The target is a Lactobacillus protein containing a putative pyridoxamine 5'-phosphate oxidase domain.

Target sequence: MTSYLNDQTSNQEFLDFVVDEIHNVVVSGVTKNGLPAAQVCDMLMNKDGKLYMTTSVKNPFFASLMSQEKVLVNGYKGDGTMDSCGFSIQGKIKNLEHEYLEEVFEKNPYLYEIYEDNLEEAKQDLRILEITPIRAGFLDHRFKPAYMRSFNF

Starting minibinder: MSSSLSQKEQEKKISRAMWFLLQMYKESGDELGLENFLILYQAFRQAGGTPSEELEEFIREVFGN

Modelled complex:
């Protein structure tokens, strides 16, 4: 598993890094009325160059995301020290209802522990949201000068 | 659903993400970093979030306030 990205890193490898190494990210967007929304989420899967997350239809964040034309995914590893790096992805979001839900849980077994005895009820409320990346940036302060790279999808 | 983090811990994480976006802008002039920072900052403040002191200081440094 690569902890450092470089000029040879593919789009797929970058997205795997986001899912596997960062995992806990900020997803955000702006409603049509200019009301912004942002929450900390887990990025659960990279499948064929697209990212997948879940949220409950009962969470107001769901409605906010569904009103978006574009969404942002931002994250980092470290805290601004010599061991820090971060990224930003701009993408489009789509509700896939329950498609891939089983695969998402299989790849993220801790989700079974979160829901425990309420699993079937929770799965009924969850939606799989697919994020199709458009552009991304990556910055790595572990290098001097900092390493920077952009990705186009 | 997103995680078991408290609201305060989530605000700290979001502030750190914004700090990093601003760094991307400052170090390279990357318009994606600035655009994304502005969107995320507005989202955070509209949700009632309180930026960390570190982020507020950095914002002042970058924008000259």

All structures here are computed, and every verdict on binding comes from those models rather than from measurement.

## Trial 1: Positions 3, 17 and 21

Does changing the binder by Ser3→Glu/Ala17→Ile/Leu21→Lys compromise predicted binding relative to the starting design?

Result: Yes, it does. The variant has no reliable modelled placement, so there are no new contacts to compare. Leu21, in the binder's first helix, originally rests against target Asn74. Burying a charged lysine there could be costly, but the other changes could equally be responsible.

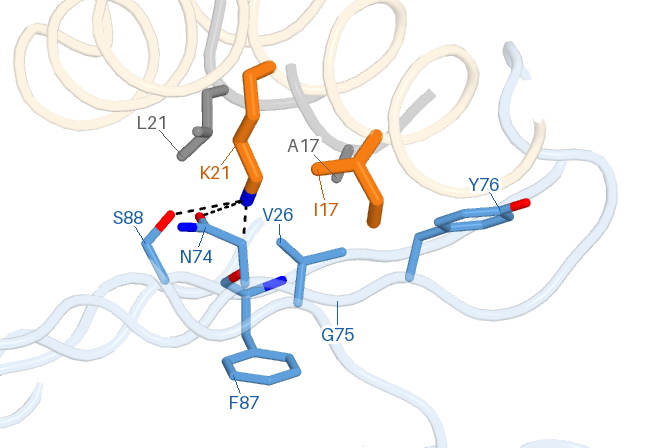
Leu21→Lys and Ala17→Ile near target Val26, Asn74 and Tyr76, with old side chains gray, new ones orange and target residues blue. These views use one predicted model apiece and draw its polar contacts as dashes; the text goes by what most predictions agree on, which may be fewer bonds.

## Trial 2: Positions 1, 5 and 13

Is Met1→Tyr/Leu5→Ile/Lys13→Gln predicted to bind more strongly or more weakly?

Result: Neither; about equal. Met1 lies against target Tyr115, while tyrosine only grazes that area. Binder position 5 remains peripheral, and Gln13 keeps target Tyr76 but loses Asn24. The starting design remains the parent sequence.

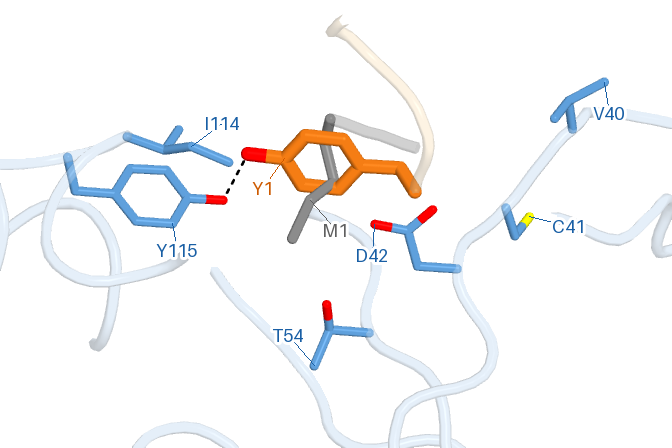
Met1→Tyr near target Ile114 and Tyr115, with the old binder laid onto the new pose.

## Trial 3: Positions 13, 16 and 20

Is Lys13→Met/Arg16→Asp/Phe20→Ile worth synthesizing for tighter binding?

Result: Probably not; predicted binding looks unchanged. Met13 adds contact with target Val25 and Val40, and Asp16 hydrogen-bonds to target Tyr76. But where Phe20 spans the target's Ser84, Cys85, Gly86, Leu139 and His141, the smaller isoleucine reaches only Gly86. Gains and losses may cancel.

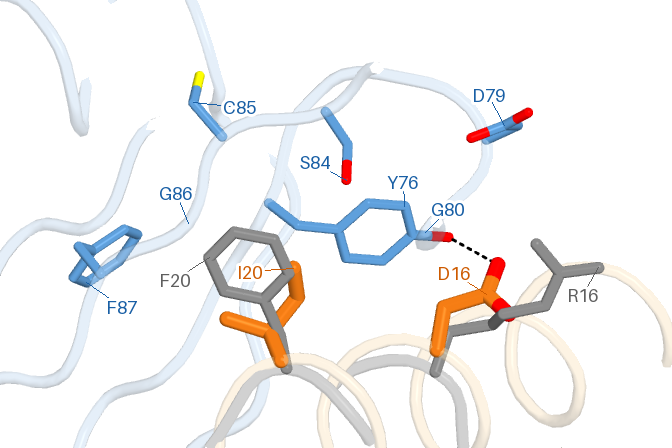
Phe20→Ile and Arg16→Asp near target Tyr76, Ser84 and Gly86.

## Trial 4: Positions 2, 4 and 54

Does Ser2→Asn/Ser4→Asn/Glu54→Asp hold onto the modelled target as well as before?

Result: Yes, and far better. In the binder's N-terminal loop, Ser2 hydrogen-bonds to the backbone of target Val40. Asn2 instead bonds to target Gln39 and Thr55 and pairs backbones with Asp42. Position 4, previously without a steady partner, now bonds to target Asn24 and Asp42 and lies against Tyr110. Binder Ser3 also bonds to target Asp42, while Asp54, in the third helix, only brushes target Thr81.

Asparagine's amide both donates and accepts hydrogen bonds, which suits this polar patch, so a better anchored loop is the likely explanation. This becomes the parent sequence.

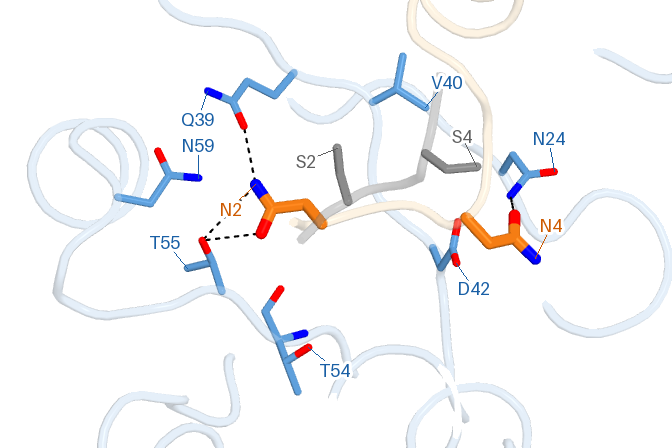
Ser2→Asn and Ser4→Asn near target Asn24, Gln39, Asp42 and Thr55.

## Trial 5: Positions 17, 32 and 36

Does Ala17→Val/Leu32→Asp/Asn36→Ser compromise predicted binding relative to the parent sequence?

Result: No, it's an improvement. Ala17 touches target Asn74, and the larger valine also reaches Val26 and Gly75. In the second helix, Asp32 keeps leucine's contacts with target Gln90 and Arg135 and adds a salt bridge to that arginine. Ser36 trades contact with target Leu72 for a hydrogen bond to Gln90, and binder Glu35 gains a salt bridge with target Lys70. Both packing and charge pairing may contribute, and all three changes carry forward.

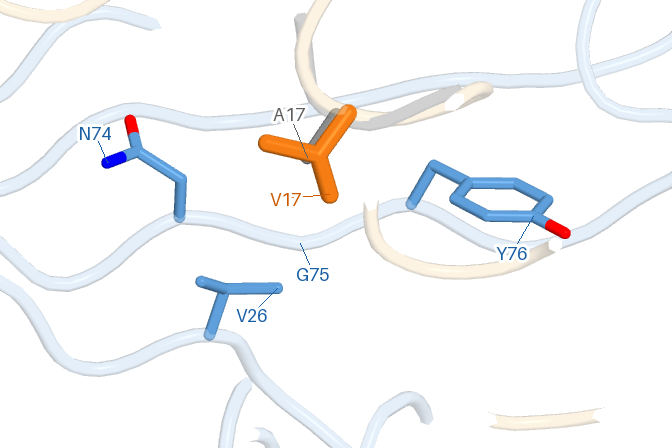
Ala17→Val near target Val26, Asn74 and Gly75.

## Trial 6: Positions 27, 35 and 54

Which word fits the predicted binding of Glu27→Lys/Glu35→Asp/Asp54→Ala: stronger or weaker?

Result: Weaker, by a lot. Aspartate is one carbon shorter than glutamate, and Asp35 loses the salt bridge to target Lys70, suggesting that reach matters as well as charge. Ala54 gives up a faint contact. Lys27 touches more of the target, adding His141 and Ala146 to Met148, but also reverses a charge.

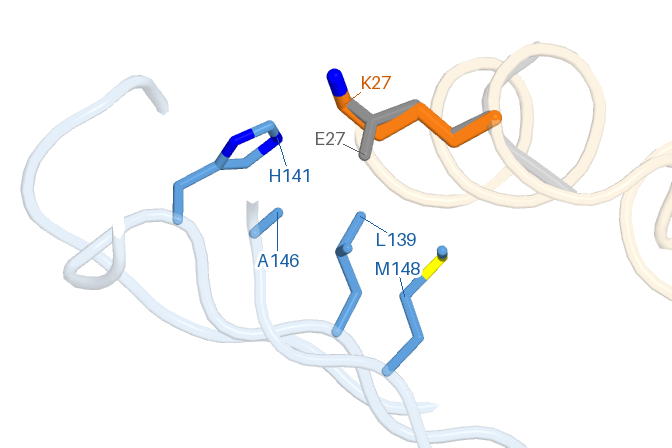
Glu27→Lys near target His141, Ala146 and Met148.

## Trial 7: Positions 12, 17 and 27

If the goal is tighter binding, is Lys12→Trp/Val17→Ser/Glu27→Tyr worth making?

Result: Probably not; the prediction is about the same. Lys12 only skims target Tyr76, whereas tryptophan hydrogen-bonds to it. That may offset Ser17 losing valine's contacts with target Val26 and Gly75. Tyr27 rests on target Met148, as glutamate does.

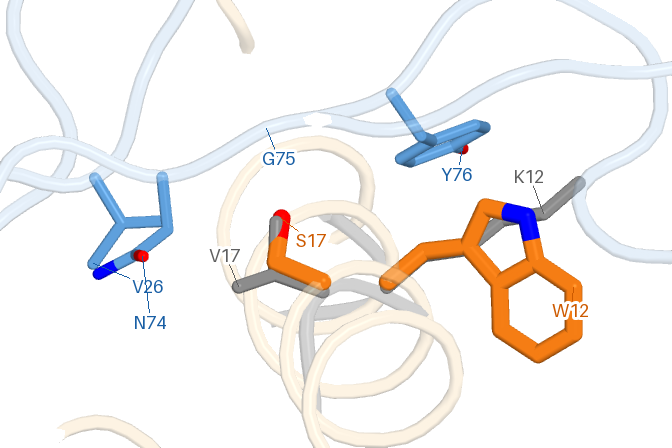
Val17→Ser and Lys12→Trp near target Val26, Asn74 and Tyr76.

## Trial 8: Positions 20, 28, 39 and 40

Is Phe20→His/Ser28→Gly/Ile39→Val/Leu40→Ile predicted to keep its hold on the target?

Result: Yes, and to improve it. His20 loses phenylalanine's contacts with target Gly86 and Leu139, but keeps a flat ring against Tyr76, Gly80 and Cys85 and adds a hydrogen bond to Ser84. Gly28 largely withdraws from target Met148.

In the second helix, Val39 adds target Leu72 to its neighbours, and Ile40 extends beyond target Val26 to Ala38 and Asn74. These branched side chains seem to fit the target's strands well, though no change is tested alone. This is the new parent sequence.

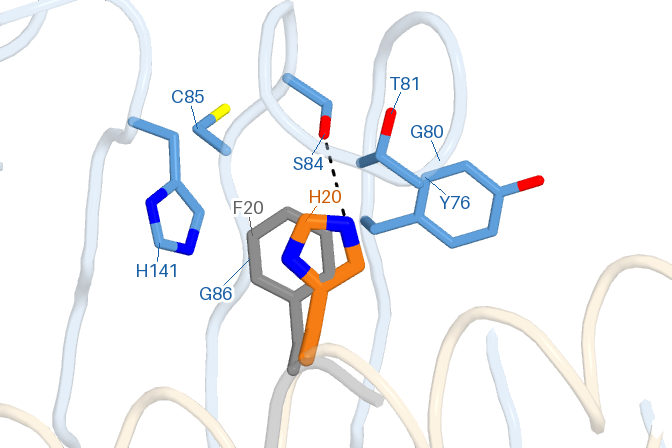
Phe20→His near target Tyr76, Gly80, Ser84 and Cys85.

## Trial 9: Positions 3, 12, 16 and 27

Does Ser3→Gly/Lys12→Glu/Arg16→His/Glu27→Arg compromise predicted binding?

Result: Yes, severely. Gly3 loses serine's hydrogen bond to target Asp42 and its contacts with Val40 and Cys41. Binder Asn2 also loses its bonds to target Gln39 and Asp42, suggesting that flexible glycine loosens the loop. Glu12 has no steady partner, and Arg27 replaces firm contact with target Leu139 with glancing ones. His16 gains a hydrogen bond to target Tyr76, evidently too little to compensate.

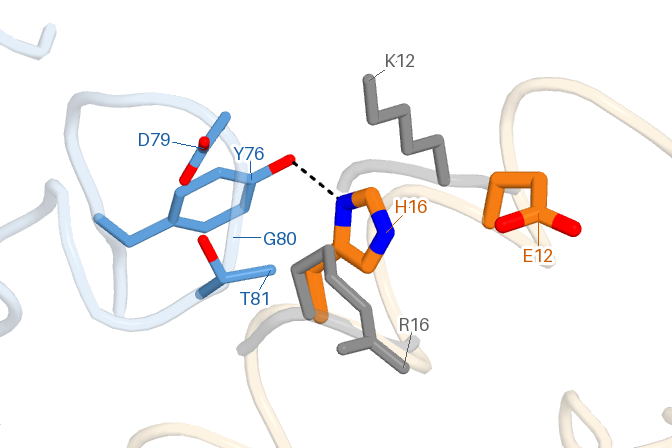
Arg16→His and Lys12→Glu near target Tyr76 and Gly80.

## Trial 10: Positions 3, 28, 32 and 35

Stronger or weaker: what is predicted for Ser3→Val/Gly28→Gln/Asp32→Glu/Glu35→Gln?

Result: Much weaker. No convincing complex emerges, so only chemistry offers clues. Valine lacks the hydroxyl that Ser3 offers target Asp42, and neutral Gln35 cannot form a salt bridge with target Lys70. The longer side chains at binder positions 28 and 32 might also fit poorly.

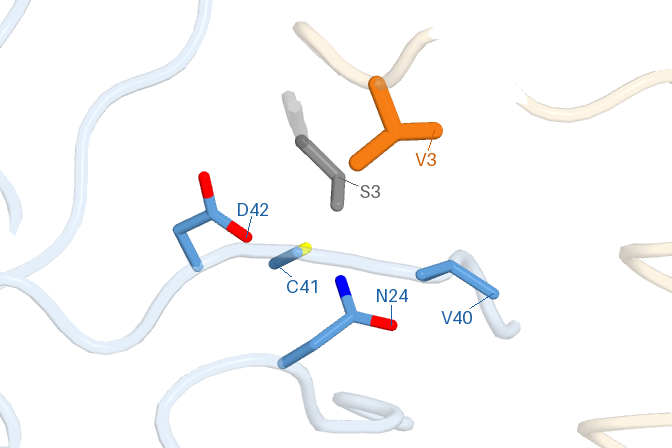
Ser3→Val near target Val40, Cys41 and Asp42.

## Trial 11: Positions 13, 21 and 23

Would Lys13→Leu/Leu21→Asn/Gln23→Arg be worth synthesizing for a tighter binder?

Result: Probably not; modelled binding stays about level. Leu13 still lies against target Asn24 and Val40, but loses lysine's hydrogen bonds to the Asn24 and Tyr76 backbone. Asn21 and Arg23 turn simple contacts with target Asn74 and His141, respectively, into hydrogen bonds, perhaps making up the difference.

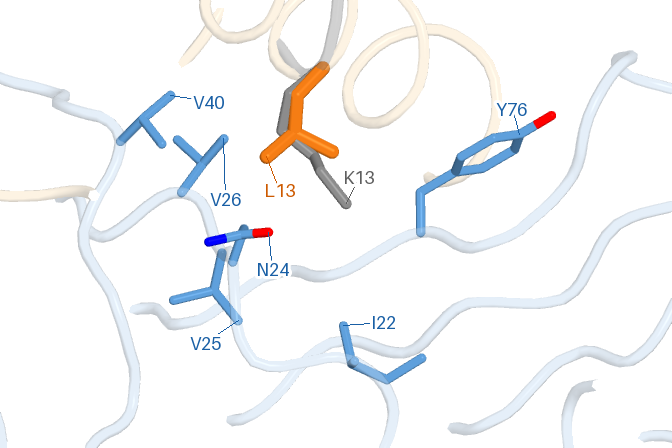
Lys13→Leu near target Asn24, Val40 and Tyr76.

## Trial 12: Positions 20, 21 and 24

Does His20→Ile/Leu21→Tyr/Met24→Leu grip the modelled target as well as the parent sequence does?

Result: No, far less well. Ile20 loses target Ser84 and Cys85. Long, flexible Met24 lies across the target's Phe87, Ser88, Gly137, Phe138 and Leu139, whereas leucine reaches only Leu139 and His141. Tyr21 adds a bond to the backbone of target Phe87, though its bulk may disturb its neighbours. Isoleucine at position 20 is tolerated in trial 3, which casts suspicion on the other two changes, although the background differs.

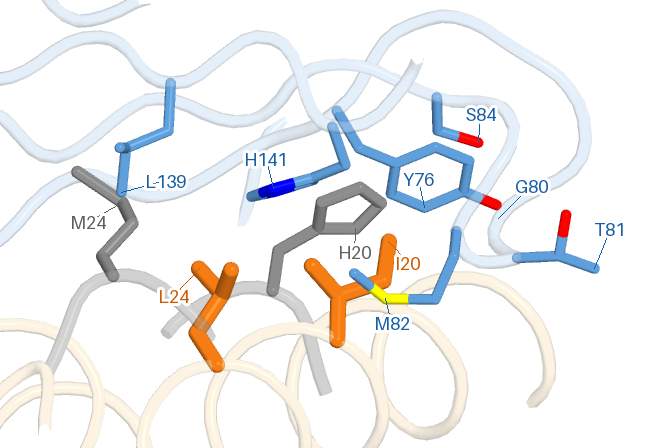
His20→Ile and Met24→Leu near target Tyr76, Ser84, Leu139 and His141.

## Trial 13: Positions 10, 16 and 27

Is Gln10→Ile/Arg16→Met/Glu27→Trp expected to compromise binding?

Result: Yes, badly. Ile10 only brushes target Val40, where glutamine sits firmly. Met16 keeps target Tyr76 but loses Gly80, and Trp27 leaves target Leu139 to graze Met148. Binder Asn4 also loses its bond to target Asn24. All three replacements are more hydrophobic, yet each makes less contact.

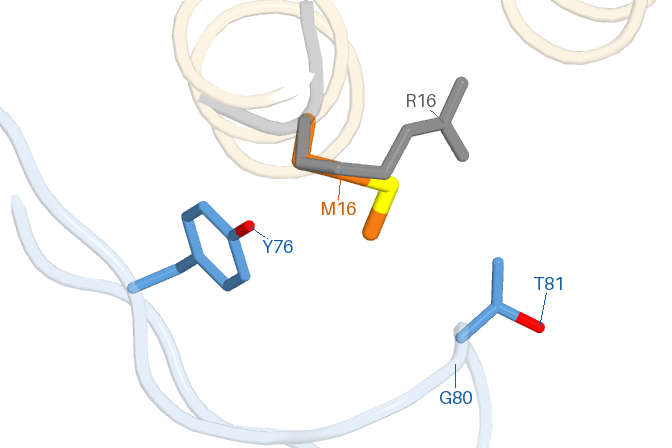
Arg16→Met near target Tyr76 and Gly80.

## Trial 14: Positions 4, 16, 19 and 32

Should Asn4→Ala/Arg16→Ile/Trp19→Phe/Asp32→Ser bind more strongly or more weakly, according to the prediction?

Result: Far more weakly. Ala4 keeps its backbone bond to target Asp42 but loses the bond to Asn24. Ile16 loses target Gly80, the smaller ring of Phe19 leaves target Thr81, Met82 and His141, and Ser32 gives up the salt bridge with target Arg135. These scattered losses probably add up.

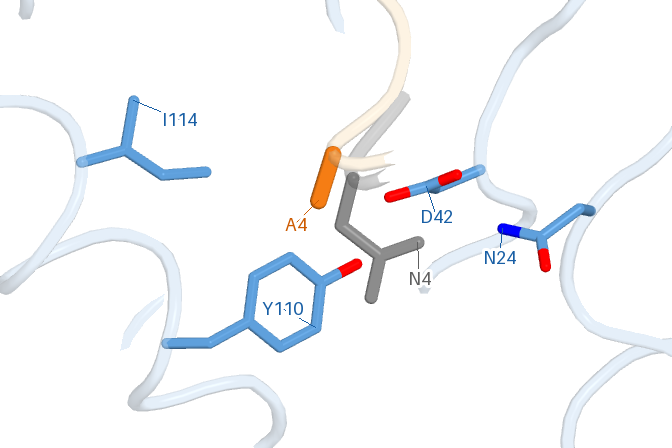
Asn4→Ala near target Asn24, Asp42 and Tyr110.

## Trial 15: Positions 5, 20, 30 and 43

Is Leu5→Ile/His20→Tyr/Asp30→Pro/Ala43→Asp a candidate worth making for tighter binding?

Result: No, it is predicted to bind much worse. The contacts do not readily explain this. Ile5 keeps target Asn24, and Tyr20, though leaving target Tyr76 and Gly80, bonds to the backbone of Ser84, Leu139 and His141. Possibly Pro30 strains the loop between the binder's first two helices, or Asp43 pays for placing a charge against the target's nonpolar Pro36, Ala37 and Ala38.

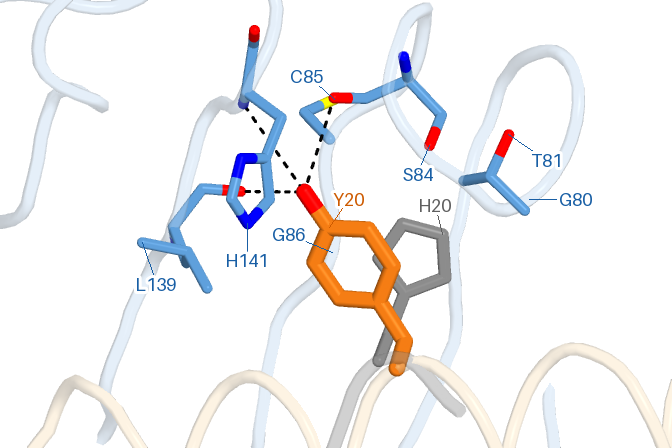
His20→Tyr near target Ser84, Leu139 and His141.

## Trial 16: Positions 3, 28 and 35

Does Ser3→His/Gly28→Ala/Glu35→Ala still hold on as well in the model?

Result: No, it holds far less well, with no dependable position on the target. Histidine may be too bulky for Ser3's place beside target Asp42, and Ala35 cannot pair with target Lys70 or Gln90. Trial 10 alters these same three binder positions, so their effects remain entangled.

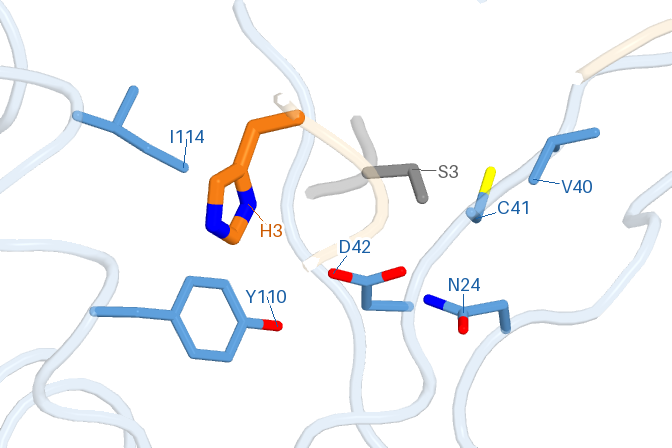
Ser3→His near target Val40, Cys41 and Asp42, with the variant laid onto the earlier design's pose.

## Trial 17: Positions 2, 4, 20 and 32

Does Asn2→Pro/Asn4→Ser/His20→Met/Asp32→Leu compromise predicted binding relative to the parent sequence?

Result: No, it roughly matches it. Pro2 loses the hydrogen bonds to target Gln39 and Thr55, and Ser4 the one to Asn24, but both keep their backbone bonds to Asp42, where Ser4 adds another hydrogen bond. Met20 retains only target Tyr76 and Cys85. Leu32 exchanges its salt bridge for broader packing that includes target Ser88, Ile89 and Ala136. The loop's attachment to target Asp42 may matter more than the asparagines themselves.

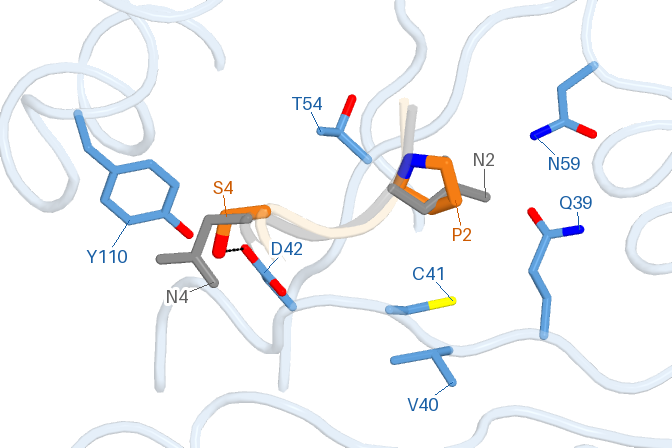
Asn2→Pro and Asn4→Ser near target Gln39, Asp42 and Tyr110.

## What this target wants

The best design combines the changes from trials 4, 5 and 8. It has a confidently modelled interface and is predicted to bind far better than the start.

Final sequence: MNSNLSQKEQEKKISRVMWHLLQMYKEGGDEDGLESFLVIYQAFRQAGGTPSEDLEEFIREVFGN

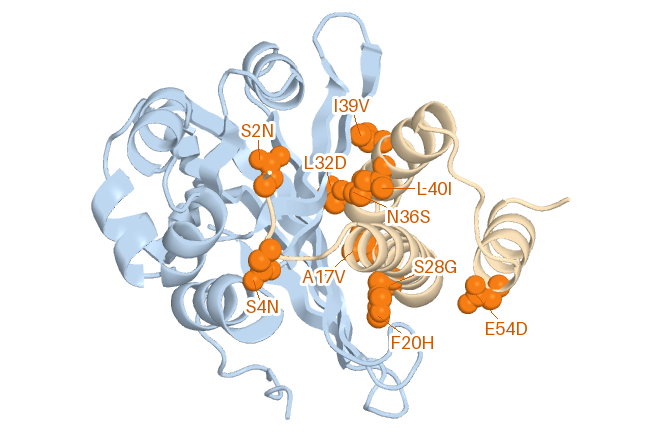
The whole final complex, with the target pale blue, the binder pale orange and side chains that differ from the start as orange spheres.

Because changes come in groups, preferences at single positions are inferences. The predictions favor an N-terminal loop hydrogen-bonded to target Asp42, with asparagine at binder positions 2 and 4 (proline and serine also serve) and small, polar serine at 3. Every variant replacing Ser3 fares worse.

Along the binder's first helix, they favor Gln10 against target Val40, Arg16 along target Tyr76 and Gly80, a compact residue such as Val17, and the large ring of Trp19 by target Met82. His20 suits target Ser84, though methionine is tolerated, and Met24 supplies the reach to span target Phe87 and Leu139.

In the second helix, they favor aspartate or leucine at 32 against target Arg135, full-length Glu35 for target Lys70, polar Ser36, and branched, nonpolar Val39 and Ile40 against the target's strands.

The predictions caution against shortening or neutralizing binder Glu35 and, more tentatively, against positive charge or tryptophan at 27, proline at 30 and charge at 43. Extra hydrophobicity or a new hydrogen bond is a poor bet when it costs existing contacts.